Side-chain replacements in a minibinder against a Roadblock/LAMTOR2 domain-containing protein

Target sequence: MAQIDELIKEFSEQVEQILVTSIINLEDGTPMAGFTSDEDLDINIPVAYFSEVARRTLSALEASEMGEFQDMVMSTDQYYVLMRVIPGGSYVHFLAITTKGNWGIAKILMKKYAEKFAEALP

Starting binder sequence: NESSDEVRAEYYFILEALIRLLRSRARLIGELKTASGSRADFIRRRLKMVNSAISSFKRKLKILAARI

Computed backbone of the complex, before any changes:
């Protein structure tokens, strides 16, 4: 099992109410690693859509001169969707948890793992 | 109609994503020809993930095309 796969699995075990998590390669919109609690979820599909959200967020911040993208939290009626830019900027850590979960704790965990993910990625 | 326009927009989004994947795959195949050791192992793992995504997108395009 590759180091990145071990890291994503370790991370996923610490996050309550997880639906899906992945390290997104922003260059091609694919997962470098991922985990889902839903056996019927094809991780590749949400990763493609959220990679576009991340790319558009980067463009918007650059164009508006608002600083560097660090992280975001989105709330829906079913999920909290979190994204965090991995040091180096080529990858984004994506996470969705149900609204029963604590997005504040999830955000802290994502920050804790960011450098470990960066070291495991090219 | 509105539903049809939305399906077409999604179709072209997924098609563009698939084209990016095919380019990425071609690049990785080329890089593999000169790679060895752990670098080659990493590229092979990357190709497995990229090929999985290509399969997913081809299936999604088929579903969307039937709705257009």
């Amino acid at each position: 099992m590759a180091q990145i796969d071990e890291l994503i699995k370790e991370f996923s075990e610490q996050v309550e109410q997880i639906l899906v998590t992945s390290i997104i390669n922003l260059e091609d919109g694919t997962p470098m690693a991922g985990f889902t609690s839903d056996e019927d979820l094809d991780i590749n599909i949400p990763v493609a859509y959220f990679s576009e959200v991340a790319r558009r967020t980067l463009s918007a911040l650059e164009a508006s001169e608002m600083g560097e993208f660090q992280d975001m939290v989105m709330s829906t009626d079913q999920y909290y969707v979190l994204m965090r830019v991995i040091p180096g900027g080529s990858y984004v850590h994506f996470l969705a948890i149900t609204t029963k979960g604590n997005w504040g704790i999830a955000k802290i965990l994502m920050k804790k793992y960011a450098e470990k993910f960066a070291e495991a990625l090219p | 109609n509105e539903s049809s326009d939305e399906v077409r927009a999604e179709y072209y989004f997924i098609l563009e994503a698939l084209i990016r994947l095919l380019r990425s795959r071609a690049r990785l195949i080329g890089e593999l020809k000169t790679a060895s050791g752990s670098r080659a192992d990493f590229i092979r793992r990357r190709l497995k993930m990229v090929n999985s995504a290509i399969s997913s997108f081809k299936r999604k395009l088929k579903i969307l095309a039937a709705r257009i």

All structures, and all judgments of whether a change strengthened, weakened or preserved binding, came from computation rather than measurement.

1. The first variant changed R to Y at position 46, in the binder's second helix. The arginine had formed a salt bridge with target D28, hydrogen-bonded to T30 and rested against M32. The variant was a much better predicted binder and became the incumbent. Y46 hydrogen-bonded to target N25 and D28 and packed against D28, T30 and M32. A ring that covered this patch while offering a polar group probably suited it better than a flexible, charged chain.

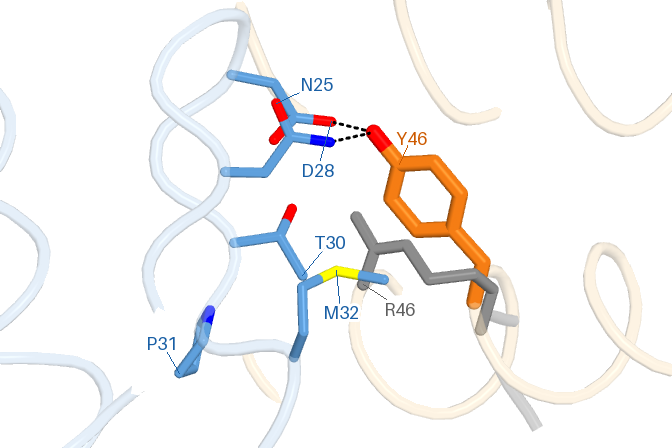
R to Y at position 46 beside target N25, D28, T30 and M32, with the old side chain gray, the new one orange and target residues blue. Dashes in these pictures mark polar contacts in a single prediction; some don't hold up in repeat predictions, and the text doesn't count them.

2. Three replacements followed: I to D at position 14, M to I at 49 and S to A at 56. I14, in the first helix, had packed against target Y49; binder M49 had grazed target T30, P31 and M32; and S56 had hydrogen-bonded to target D42 and N44. The variant was predicted to bind far more weakly. D14 hydrogen-bonded to target Y49 and I49 met N44, but alanine could not keep the serine's bonds. That loss, or a charge placed against an aromatic ring, may have been responsible.

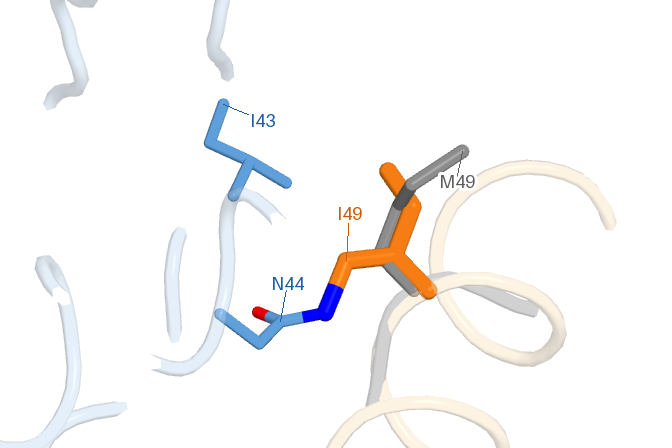
M to I at position 49 near target I43 and N44, with the old binder laid onto the new pose.

3. This variant combined M to L at position 49, S to E at 56 and R to H at 59. M49 and S56 had the contacts just described, and R59 had formed a salt bridge with target D42. The set was predicted to be highly deleterious. No reliable complex emerged, but an acid placed near target D42 as a neighboring positive charge was removed could plausibly have caused repulsion.

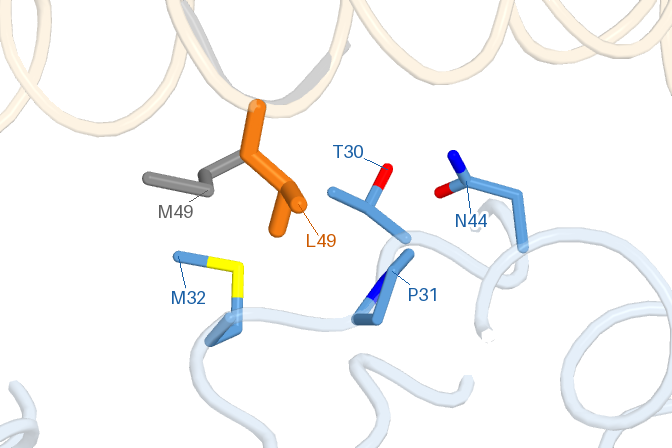
M to L at position 49 near target T30, P31, M32 and N44, with the variant laid onto the incumbent's pose.

4. Next came I to W at position 14, R to W at 20 and Y to Q at 46. I14 had touched target Y49, R20 had lain against target D28 near the like-charged R55, and Y46 had bonded to target N25 and D28. The result was a much poorer predicted binder. W14 reached target I45, A48 and Y49, but W20 found no stable partner and Q46 kept only its packing on T30 and M32. The added bulk apparently could not offset the lost polar contacts.

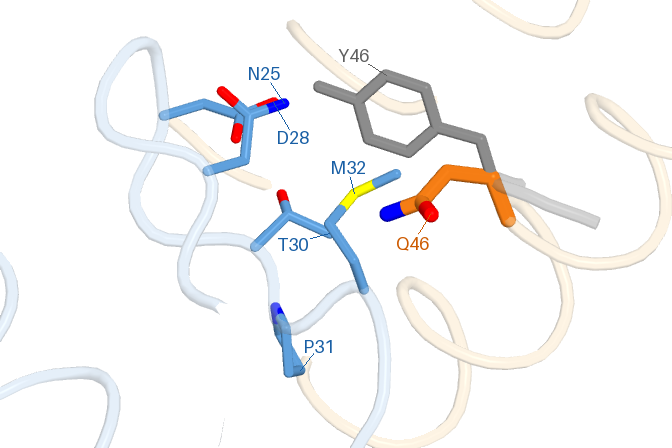
Y to Q at position 46, with target N25, D28, T30 and M32.

5. The replacements were R to L at position 20, F to L at 42 and R to N at 45. R20 had touched target D28, and F42 target M32 and P122. R45 had packed on target A2, paired with D5 and hydrogen-bonded to the M32 backbone. Together the changes were predicted to be very harmful. All three new side chains only brushed the target, suggesting that they were too short to sustain these contacts.

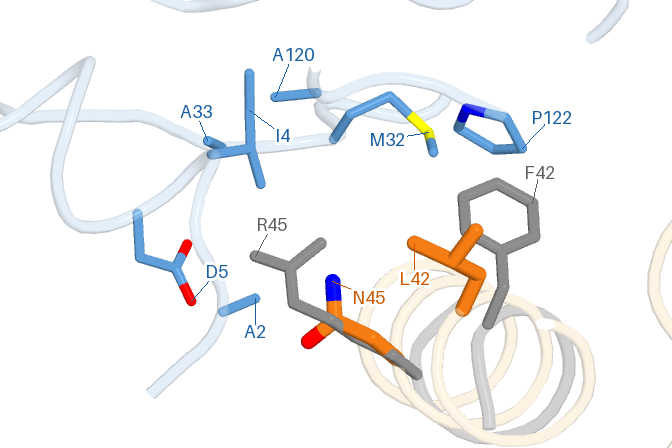
R to N at position 45 and F to L at 42, with target A2, D5, M32 and P122.

6. This variant carried F to Y at positions 13 and 42, and Y to A at 46. F13 had packed against target A48, Y49 and E52, F42 against M32 and P122, and Y46 across D28, T30 and M32. It was predicted to bind much more weakly, and its placement on the target was uncertain. Removing the ring at 46 was a likely cause, although the two added hydroxyls could have contributed.

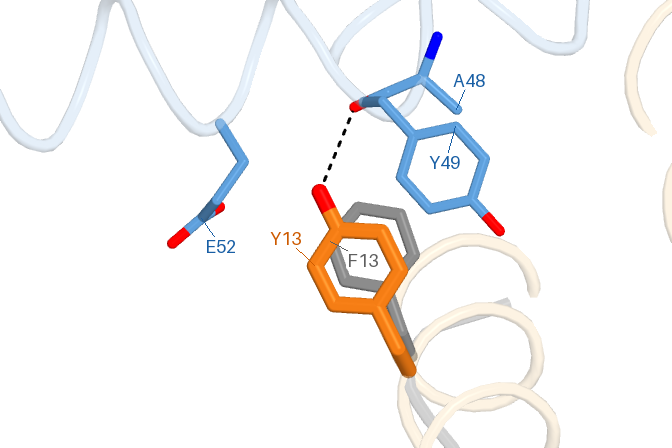
F to Y at position 13, with target A48, Y49 and E52.

7. The next set was F to E at position 42, R to K at 45 and S to G at 56. F42 and R45 had both engaged target M32, while S56 had bonded to target D42 and N44. The combination was predicted to be strongly deleterious. Neither E42 nor K45 held a lasting contact, and G56 scarcely reached the target. An acid probably suited the nonpolar patch poorly, and retaining a positive charge at 45 did not preserve the arginine's contacts.

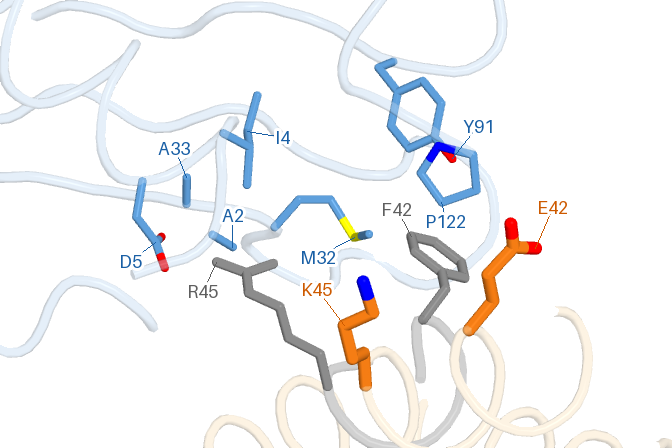
R to K at position 45 and F to E at 42, with target A2, D5, M32 and P122.

8. Here the changes were E to H at position 10, S to N at 52 and K to Y at 60. E10 had packed against and hydrogen-bonded to target Y49, S52 had bonded to target N44, and K60 had touched target I45. The variant was predicted to bind more tightly and became the incumbent. H10 and Y60 kept their predecessors' contacts, whereas N52 lost the hydrogen bond. Rings may have fitted target Y49 and I45 better than charged chains, but the contacts alone did not explain the gain.

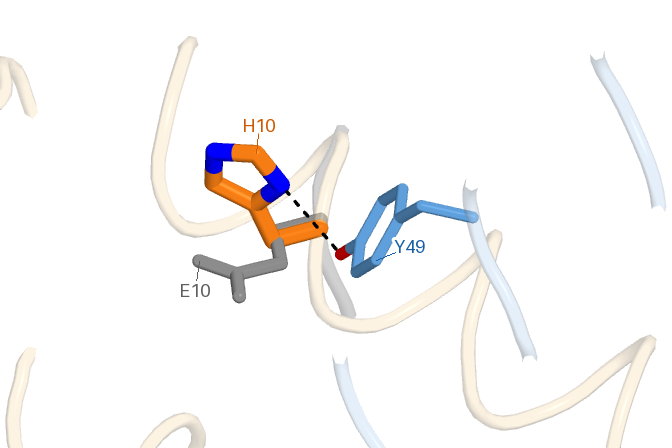
E to H at position 10, with target Y49.

9. The following variant had Y to D at position 12, A to M at 17 and R to H at 45. Y12 and A17 had made no consistent target contact, while R45 had engaged target A2, D5 and the M32 backbone. The changes were predicted to be beneficial, and all were carried into the new incumbent. D12 stayed clear of the target, and M17 reached target A48. H45 gave up the salt bridge but kept the backbone bond and packed on target A2 and I4. Binder R20 also gained a salt bridge with target E52. The extra packing and new ion pair probably helped, though no replacement could be credited alone.

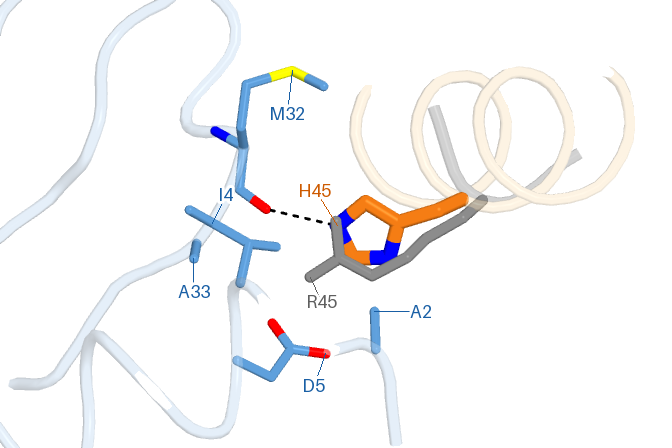
R to H at position 45, with target A2, I4, D5 and M32.

10. A single replacement, F to Y at position 57, altered a ring that had packed against target N44, I45 and A48. It was predicted to be neutral, and the incumbent was retained. Y57 touched the same residues without a new hydrogen bond, so the ring seemed to be what mattered.

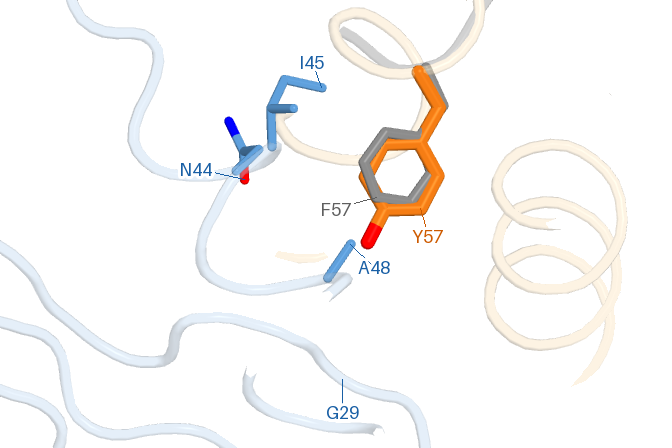
F to Y at position 57, with target N44, I45 and A48.

11. This variant combined S to E at position 3, Y to H at 46 and A to S at 53. S3 lay in a loop off the interface, Y46 had bonded to target N25 and D28, and A53 had grazed target N44. The set was predicted to be harmless but no improvement, and was not kept. E3 made no stable contact. H46 preserved both hydrogen bonds with less packing, and S53 bonded to target N44. Another polar ring could apparently serve at 46, at least in this company.

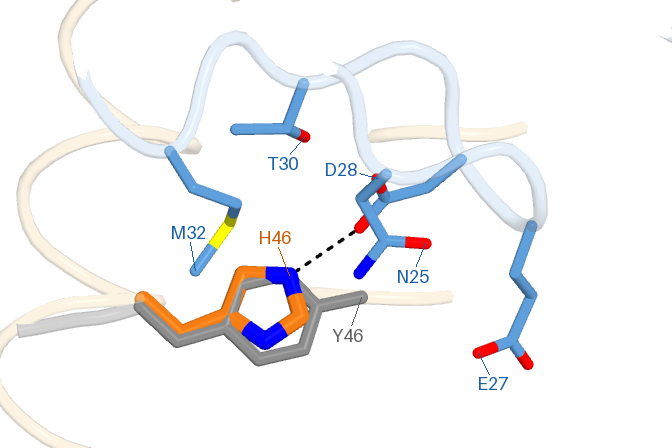
Y to H at position 46, with target N25, D28, T30 and M32.

12. Next were R to D at position 20, S to N at 24 and Y to W at 60. R20 had paired with target E52, S24 had both bonded to and packed on target D28, and Y60 had touched target I45. The variant was a poorer predicted binder. W60 still met I45 and N24 kept only the hydrogen bond, while D20 lost contact. Reversing a charge near the target's acidic D28 and E52 was a plausible cause.

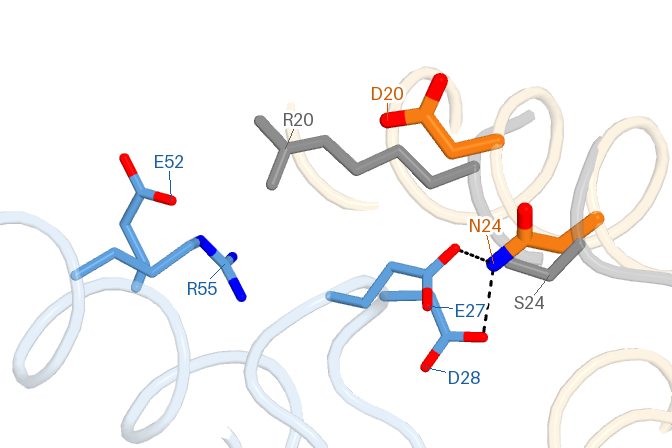
S to N at position 24 and R to D at 20, with target E27, D28, E52 and R55.

13. The replacements were S to T at position 24, Y to R at 46 and F to Y at 57. S24 and Y46 had both hydrogen-bonded to target D28, and F57 had rested on target N44, I45 and A48. The variant was predicted to bind more weakly. R46 formed salt bridges with target E27 and D28 but lacked the N25 bond and T30 packing, and T24 lost its hydrogen bond. Since Y57 alone had been neutral, the other two changes probably carried the cost, consistent with the first variant.

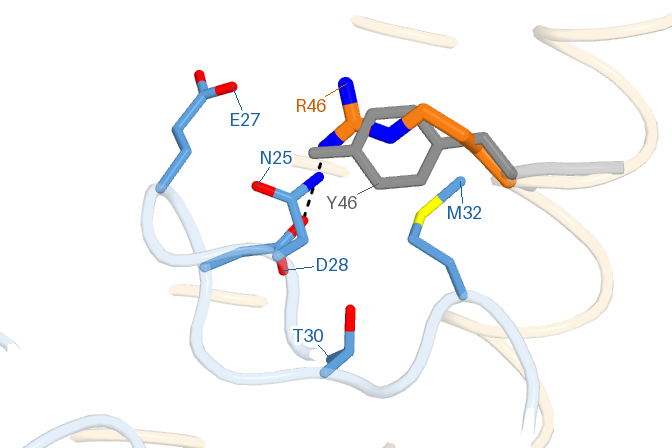
Y to R at position 46, with target N25, E27, D28, T30 and M32.

14. This variant had F to Y at position 13, S to K at 24 and F to M at 57. Both phenylalanines had packed against the target helix bearing A48, and S24 had bonded to target D28. The set was predicted to be harmful. Y13 bonded to the target's A48 backbone but left E52, K24 traded the D28 bond for a salt bridge with target E27, and M57 lost target I45. Binder R20 also lost its salt bridge. The new polar contacts apparently did not repay these losses.

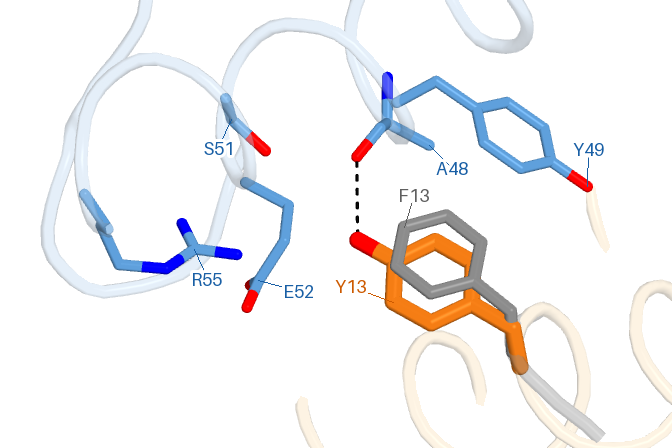
F to Y at position 13, with target A48, Y49, S51 and E52.

15. Then came F to Y at position 13, R to V at 27 and F to D at 57. The two rings had shared target A48, and binder R27 had formed a salt bridge with target E27. The variant was a far poorer predicted binder, with no dependable bound structure. Y13 had allowed a complex in the previous variant, so the lost ion pair or a carboxylate facing target I45 and A48 was more suspect.

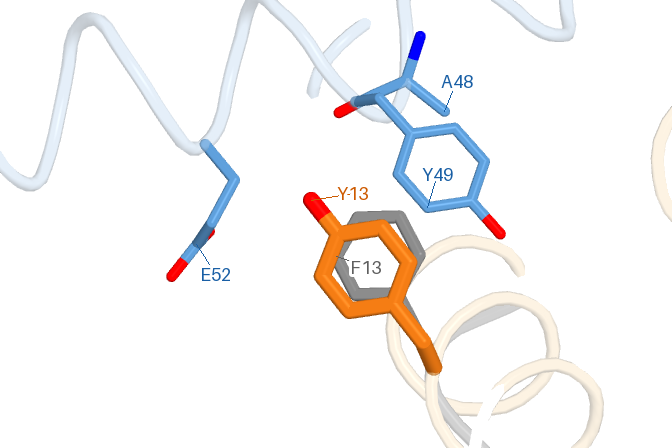
F to Y at position 13 near target A48, Y49 and E52, with the variant laid onto the incumbent's pose.

16. The changes were I to L at position 14, A to I at 53 and F to M at 57. I14 had packed on target Y49, A53 had grazed target N44, and F57 had covered N44, I45 and A48. They were predicted to be deleterious. L14 kept its contact and I53 packed on target P31 and N44, but M57 retained only A48. As in variant 14, methionine seemed an incomplete substitute for the ring.

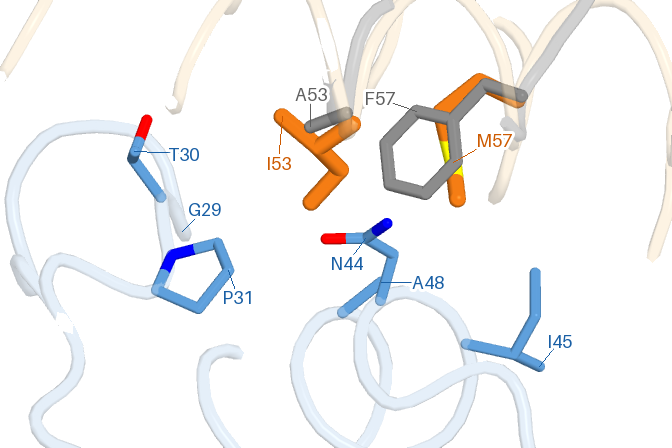
F to M at position 57 and A to I at 53, with target P31, N44, I45 and A48.

17. This variant combined R to Y at position 20, H to N at 45 and S to H at 56. R20 had paired with target E52, H45 had bonded to the target's M32 backbone, and S56 to target D42. It was predicted to bind far more weakly and could not be placed reliably. Three polar contacts were put at risk together, leaving the cause unresolved.

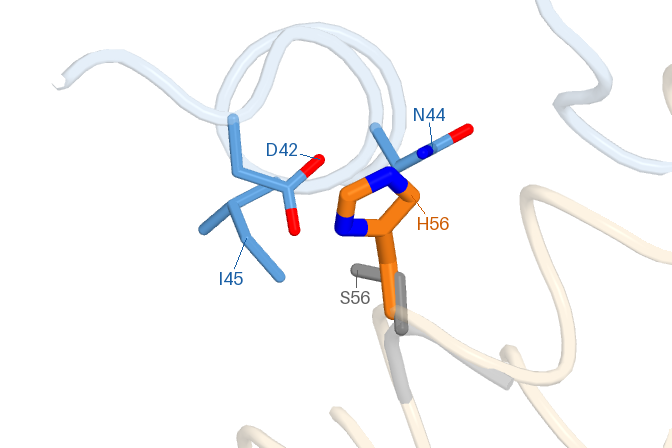
S to H at position 56 near target D42, N44 and I45, with the variant laid onto the incumbent's pose.

The best design was variant 9, which accumulated the replacements of variants 1, 8 and 9. It had a confidently modelled interface and was a much better predicted binder than the start.

Final binder sequence: NESSDEVRAHYDFILEMLIRLLRSRARLIGELKTASGSRADFIRHYLKMVNNAISSFKRYLKILAARI

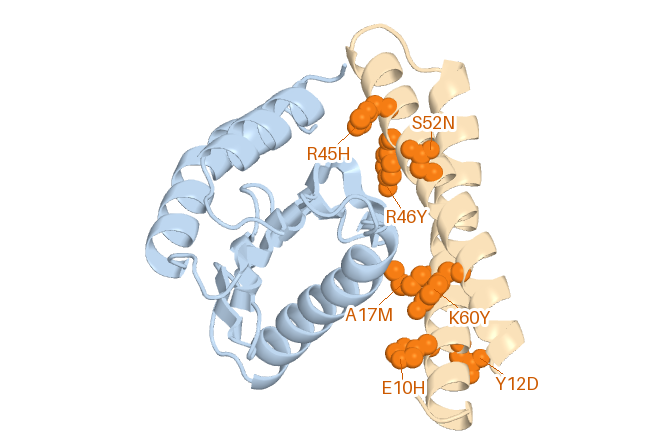
The final complex, with the target pale blue, the binder pale orange and the side chains that differ from the start as orange spheres.

The predictions most clearly favored a hydrogen-bonding ring at binder position 46, facing target N25, D28, T30 and M32: tyrosine, with histidine apparently tolerated. They also favored phenylalanine or tyrosine at 57, against target N44, I45 and A48. The remaining preferences rested on combined replacements and were less certain. In the binder's first helix, H10, F13, I14 and M17 covered target A48 and Y49, R20 and R27 paired with target E52 and E27, and the small hydroxyl side chain of S24 bonded to target D28. In the second, F42 packed on target M32 and P122, H45 bonded to the M32 backbone, S56 bonded to target D42, and Y60 covered target I45.

The predictions disfavored variants that placed acids at binder positions 14, 20, 42, 56 or 57, removed the rings at 42, 46 or 57, or replaced F13, R20, S24 or S56. Overall, they favored aromatic packing supported by well-placed polar bonds, and new salt bridges did not reliably make up for losing that fit.